# Side-chain swaps in a minibinder for a Rhizobium acetyltransferase

The starting design is a 63-residue minibinder that sets a strand and a helix against a GNAT superfamily N-acetyltransferase from Rhizobium.

Target: MKPASPDDLERVATLTAAAYRPYTELFGAPPIPVTEDYMPRIERGEVWLREVGGETAGLMVVERHSNHLMLFSIAVSPAFQGGGHGLAMLHWLEGKAREWAQPEIRLYTQRPDGTEHRALQRLRVSGNGSQAEPLSARMDARRHGETDRRSLSSCEMGRTT

Starting binder: MELEFEGNKIIIKDGDHVFELEFDEEEYTDEEIEEIKEQAKELFEKFPPDIFIAILMHLRPKR

Modelled complex:
Amino acid sequence: MKPASPDDLERVATLTAAAYRPYTELFGAPPIPVTEDYMPRIERGEVWLREVGGETAGLMVVERHSNHLMLFSIAVSPAFQGGGHGLAMLHWLEGKAREWAQPEIRLYTQRPDGTEHRALQRLRVSGNGSQAEPLSARMDARRHGETDRRSLSSCEMGRTT
Amino acid sequence: MELEFEGNKIIIKDGDHVFELEFDEEEYTDEEIEEIKEQAKELFEKFPPDIFIAILMHLRPKR
């Protein structure tokens, strides 16, 4: 992943709109990431590009906060969807949270009633944190590096599997 | 890739990896959480796994 530059503004906006088109068609309106002005976020270093073979396969928009990372948007170019790029970017983000000593990743979302709101959802990623390969053998020794155990045990009640 | 639901959480399992989306119950009502869960079930079958989380983040109520 590499940080976007101001020269990437149109590419960021176009990729995001294309990636979210199925959402837009299903719900009759684009989600907030499609209408966002990305120049301020690019200037803050919040926009990250996944490049494959000289093409932009996807992007993430990540905010750094004092005690968490906020994932504002994740998008995979339609031509690259189904190739595991979205999951690879999520694994990259988990690695960044560890590198930046951030205990959690939160998600930006809109409320179900249509009221806009910054997300208070938490994303926990547990397992290997592999970026490029779904084969986890090279990183299996670290599968319990997150707070996953504590979180699951505190929320257990009559689960169905 | 599997989709599971627990109270205020949506859980996505992919091989050895677990992604948990936990809703803050102070910011979401139980009705809102259940609506998101129902939308997630419908969308999980329609979209590639690698964009599914992005769509979940930006779910909107149906009209």

The binder's third strand pairs with the backbone of target R122, R124 and S126. Its second helix lies across target Y20, I74 and L90. All structures here are computed, so every effect on binding is a prediction, not a measurement.

Each mutant is made from and compared with the parent sequence, the best binder so far.

## H17R/A54S

Problem: Is modeled complex formation favored or disfavored by H17R/A54S?

Solution: Neither. Binder R17 adds a hydrogen bond to target H91, and the new serine bonds to target I74's backbone. Such bonds may only repay the cost of shedding water.

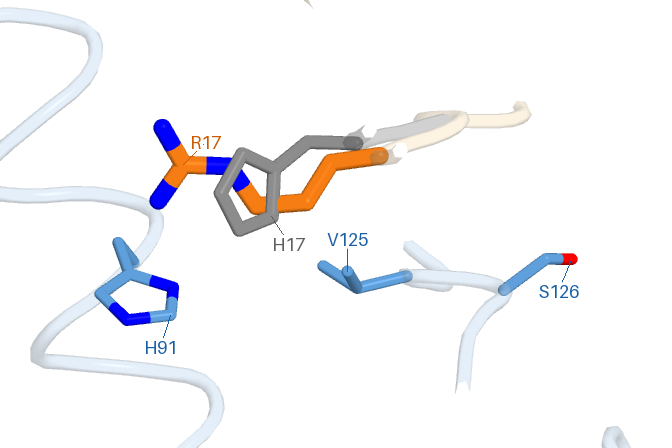
H17R near target H91, old binder overlaid on the new pose, with the old side chain gray, the new orange and target residues blue. Here and below, any dashes link polar atoms that lie close in one sampled model; the text goes by what most predictions agree on, which may be fewer bonds.

## A54S/P61L

Problem: Suppose A54S/P61L is present. Is predicted binding poorer?

Solution: No, about as good as before. The serine again bonds to target I74, while binder L61 gains a backbone hydrogen bond with target P112 but loses touch with neighboring D113.

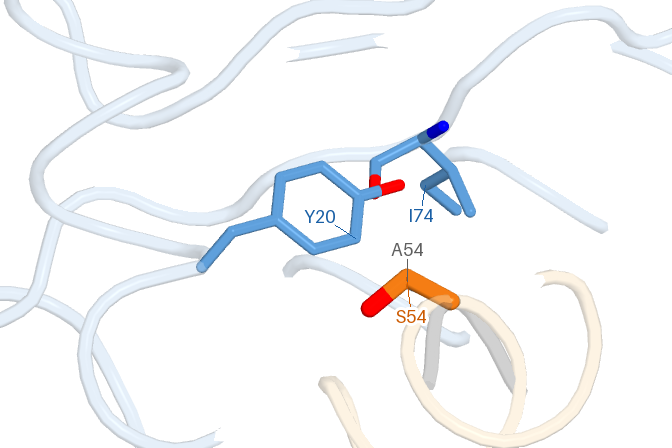
A54S beside target Y20 and I74.

## H17R/P61L

Problem: Is H17R/P61L a gain, a loss or neutral for predicted binding?

Solution: Neutral. The pose shifts, but the new side chains rest against target H91 and P112, as their predecessors do.

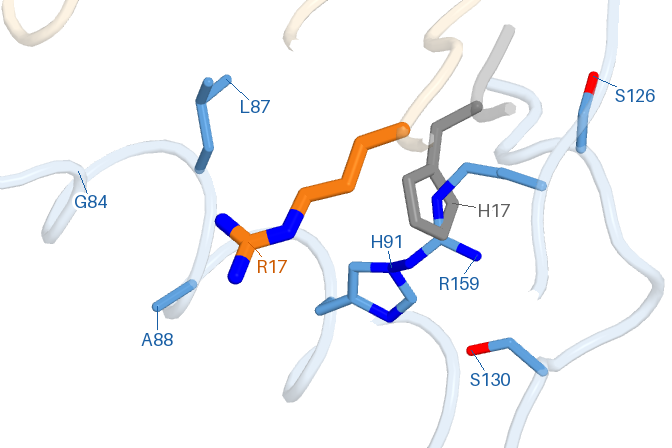
H17R with target L87 and H91.

## F19Y/P61L

Problem: Would F19Y/P61L make modeled binding worse or better?

Solution: Neither. Tyrosine retains most of phenylalanine's hydrophobic contacts and hydrogen-bonds to target H91, while leucine stays against target P112.

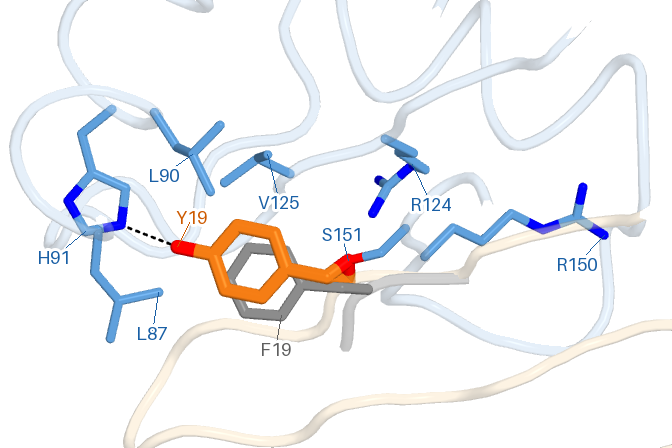
F19Y among target L87, L90, H91 and V125.

## E22L/R60K

Problem: Is E22L/R60K a predicted upgrade?

Solution: No, more of a sidegrade. Binder L22 replaces a salt bridge to target R122 with packing, preserving the strand pairing. Binder K60 trades a hydrogen bond to target P30 for contact with target P112.

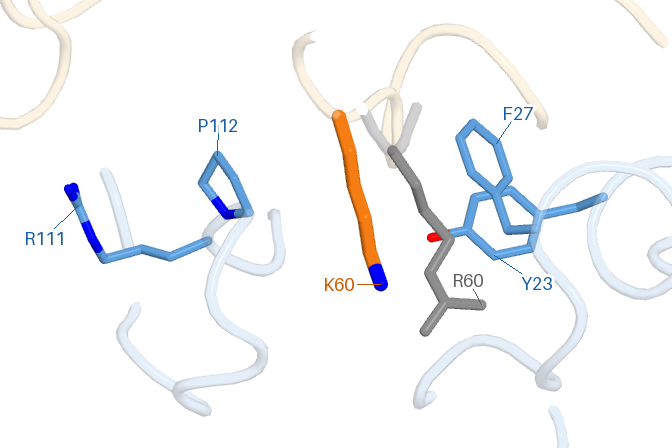
R60K near target F27 and P112, old binder overlaid on the new pose.

## E20A/E22Q

Problem: With E20A/E22Q, would the binder be expected to hold on more firmly?

Solution: No, about as firmly as before. The salt bridge to target R122 disappears, but backbone bonds to target R122 and R124 survive. The backbone apparently matters more than charge here.

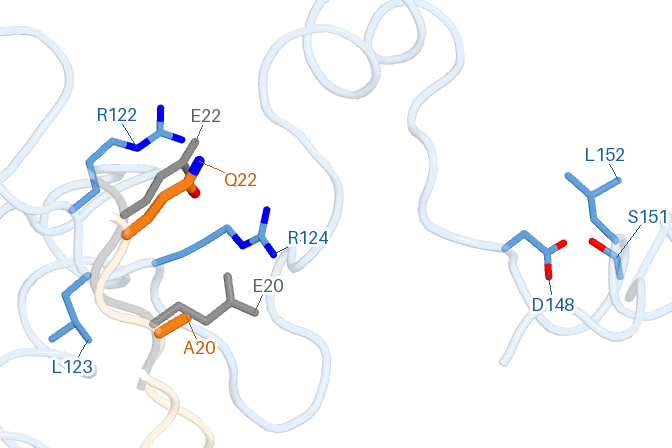
E20A/E22Q opposite target R122 and R124.

## T29I/K46R

Problem: Does T29I/K46R favor or disfavor the computed complex?

Solution: Neither. Binder position 29 has no lasting target contact, and position 46 only grazes target L26, before and after. The starting design remains the parent sequence.

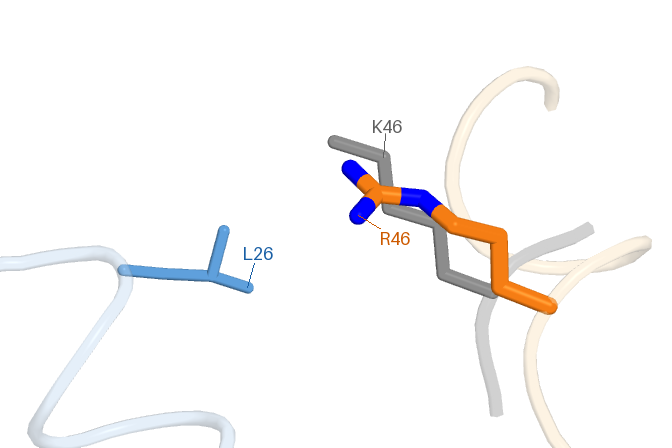
K46R near target L26.

## M57V/H58Q

Problem: Suppose the second helix carries M57V/H58Q. Is this a poorer binder in the model?

Solution: No, a better one, and both swaps carry forward. Binder V57 keeps target L71 and exchanges target L107 and T109 for I74. Binder Q58 stays in histidine's pocket of tyrosines and prolines, adding hydrogen bonds to target Y20 and the F72 backbone. Its flexible amide may suit these partners better, though either swap could be responsible.

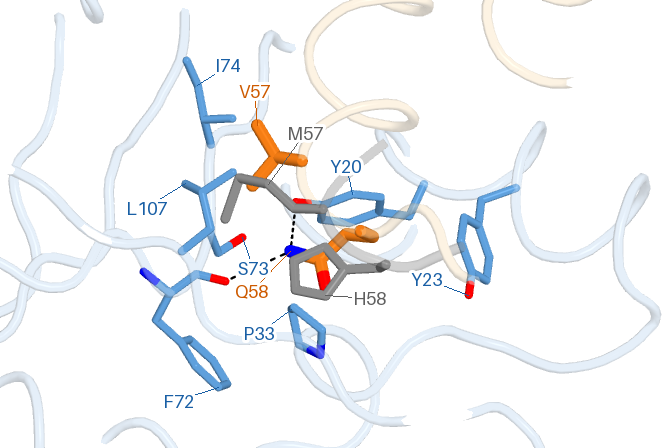
M57V/H58Q with target Y20, Y23, F72 and I74.

## H17E/E27Y

Problem: Does H17E/E27Y count as a gain, a loss or neutral for computed binding?

Solution: A gain, so both swaps stay. Binder E17 hydrogen-bonds to target H91 where histidine only makes contact. Binder Y27 keeps a backbone bond to target R111 but loses target A119. Arginine also bonds to that histidine in a neutral mutant, so the contacts leave the gain partly unexplained.

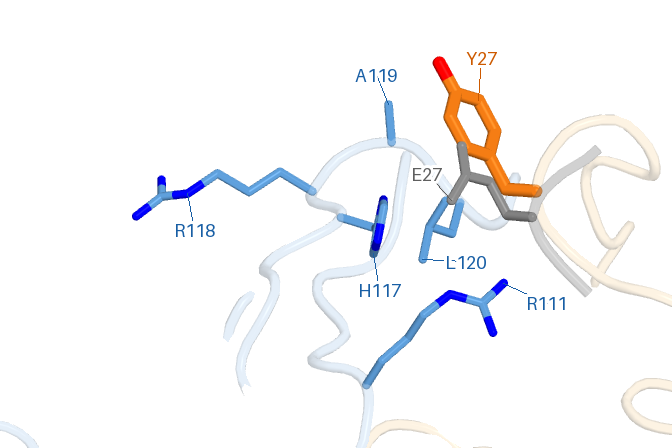
E27Y near target R111, A119 and L120.

## F19Y/I55F

Problem: Hypothetically, would F19Y/I55F make predicted binding worse or better?

Solution: Worse, and the parent sequence stands. Binder F55 reaches target Y20, but binder Y19 loses target L87, and binder I51 loses target P22. The larger side chains may disturb nearby packing.

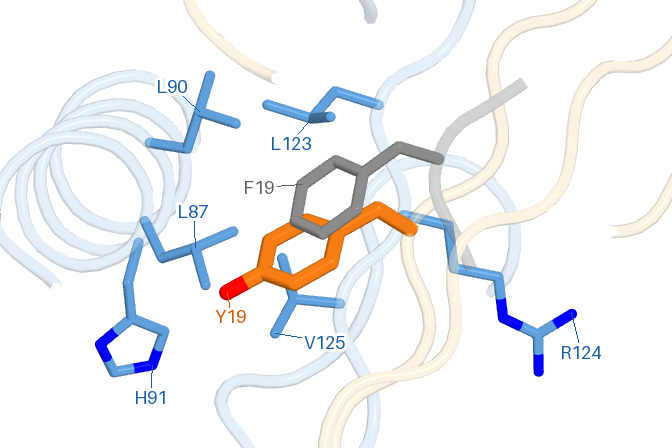
F19Y with target L87, L90 and V125.

## I51V/P61L

Problem: Is I51V/P61L an upgrade in the model?

Solution: Yes, an upgrade, and it becomes the parent sequence. The smaller binder V51 keeps target P22 and releases target Q81. Where proline only skims the target, binder L61 rests on target P112 and forms a backbone hydrogen bond with target Q110. Replacing proline frees a backbone NH, but the earlier P61L mutants are neutral, so any benefit seems to depend on context.

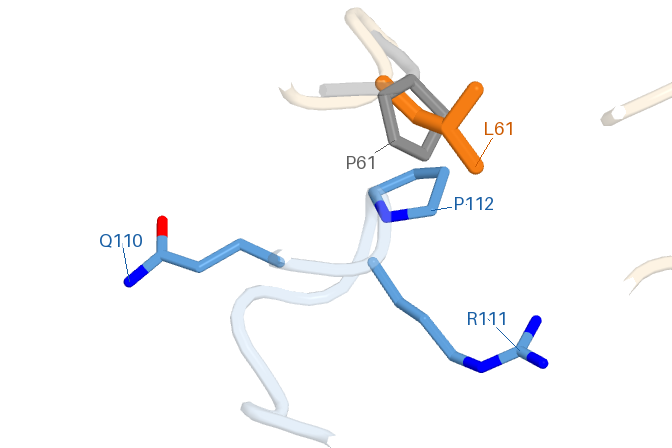
P61L beside target Q110, R111 and P112.

## L21D/E26H

Problem: Given L21D/E26H, would the predicted grip be firmer?

Solution: No, far less firm, and the pair is dropped. No reliable pose emerges. In the parent sequence, binder L21 lies against target L107 and Q121, while binder E26 hardly reaches the target. Burying a charge in leucine's place is the likelier cause.

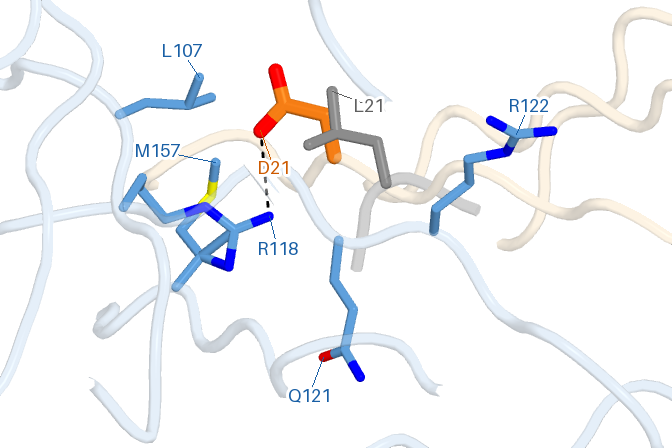
L21D with target L107 and Q121.

## F19R/D50Q

Problem: Is predicted complex formation favored or disfavored by F19R/D50Q?

Solution: Strongly disfavored, with no trustworthy pose, so neither swap stays. Binder F19 normally covers target L87, L90 and V125, an oily patch ill suited to arginine. Binder D50 bonds to the backbone of target G82 and G86, where a carboxylate probably fits better than a neutral amide. Either swap could do the damage.

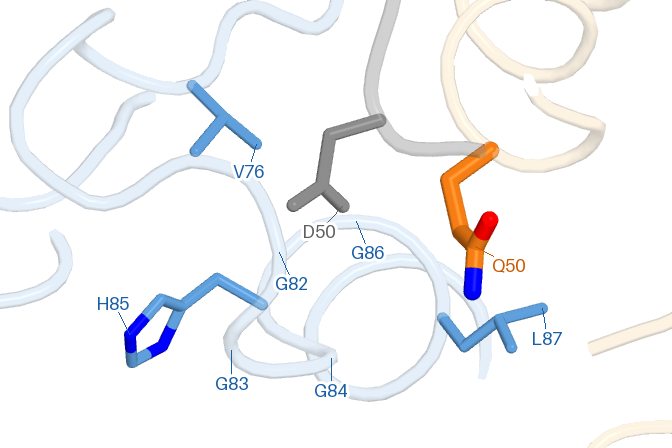
D50Q overlaid on the parent sequence's pose, beside target V76 and G82 through L87.

## F19Y/I36L/I55F

Problem: Suppose F19Y/I36L/I55F is present. Is the binder expected to be poorer?

Solution: No, better, and all three swaps carry forward. Binder L36 meets target T109, where isoleucine has no stable contact. Binder F55 extends from target Y23 to Y20 and P22, while binder Y19 loses target L90. Since F19Y/I55F alone fares worse earlier, I36L may make the difference, but the parent sequence has also acquired I51V/P61L.

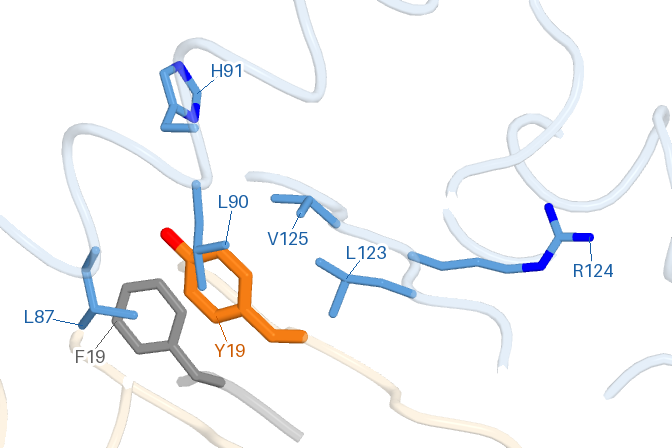
F19Y near target L87, L90 and V125.

## F5Y/Y28L

Problem: Which label fits F5Y/Y28L for predicted binding: gain, loss or neutral?

Solution: Loss, so the parent sequence stays. Binder Y28 hydrogen-bonds to target T109 and Q121 and nestles against target H117 and A119. Leucine, lacking both ring and hydroxyl, touches only target L120. Binder position 5 makes no lasting target contact either way, which points toward Y28L.

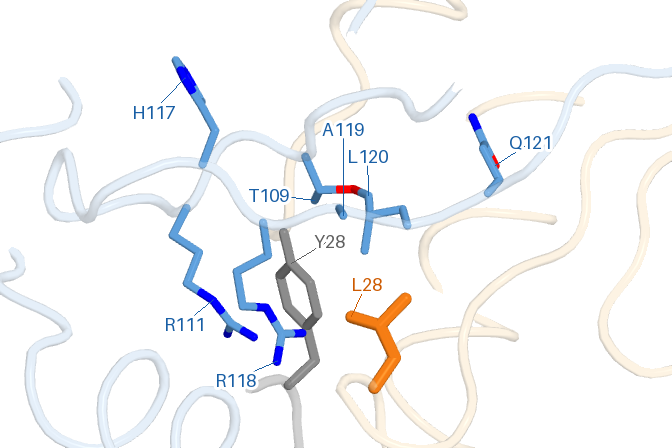
Y28L among target T109, L120 and Q121.

## M1F/D16N

Problem: Would M1F/D16N make computed binding worse or better?

Solution: Much worse, and neither swap is kept. Binder F1 preserves methionine's contact with target L87, but binder N16 loses the backbone pairing with target N128. Binder D50 also loses contacts with target G83 and G84. These modest changes do not fully explain so large a drop.

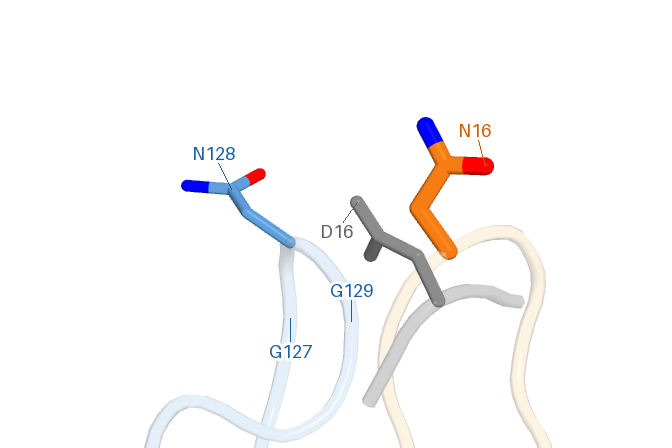
D16N beside target G127, N128 and G129.

## E42M/A54S

Problem: Is E42M/A54S a predicted upgrade?

Solution: Yes, an upgrade, and both swaps stay. Binder M42 settles against target L26, where glutamate has no steady partner. Binder S54 trades packing against target I74 for a hydrogen bond to its backbone, and its own backbone bonds to target Y20. Earlier A54S mutants are neutral, suggesting that methionine or the altered surroundings matter.

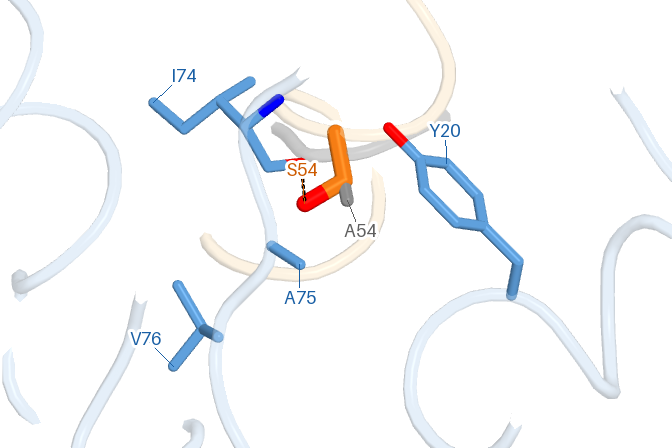
A54S with target Y20 and I74.

## The resulting binder

This last mutant is the best overall, with far better predicted binding than the start.

Final binder: MELEFEGNKIIIKDGDEVYELEFDEEYYTDEEIEELKEQAKMLFEKFPPDVFISFLVQLRLKR

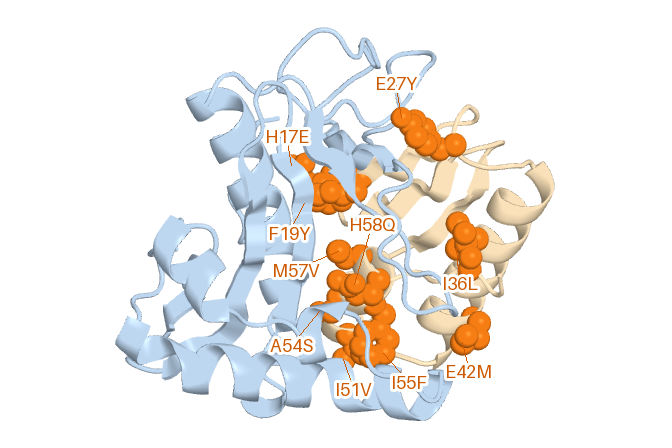
The final complex, with the target pale blue, the binder pale orange and side chains that differ from the start as orange spheres.

## What this target wants

The predictions favor a binder strand paired through its backbone at positions 18, 20 and 22, with some side-chain freedom at the latter two. Between them, an aromatic at 19 and leucine at 21 cover hydrophobic target surface. In the following loop, tyrosine at 28 supplies both packing and hydrogen bonds.

Along the second helix, they favor aspartate at 50 for the target's glycine-rich loop, a small residue at 54, hydrophobic residues at 51, 53, 55 and 57, and glutamine at 58 near target Y20. Nonpolar side chains at binder 36, 42 and 61 accompany predicted gains, though none is tested alone.

The predictions argue against charge at binder 19 or 21, removing the tyrosine at 28, and replacing the aspartates at 16 or 50 with amides, each a warning drawn from paired swaps.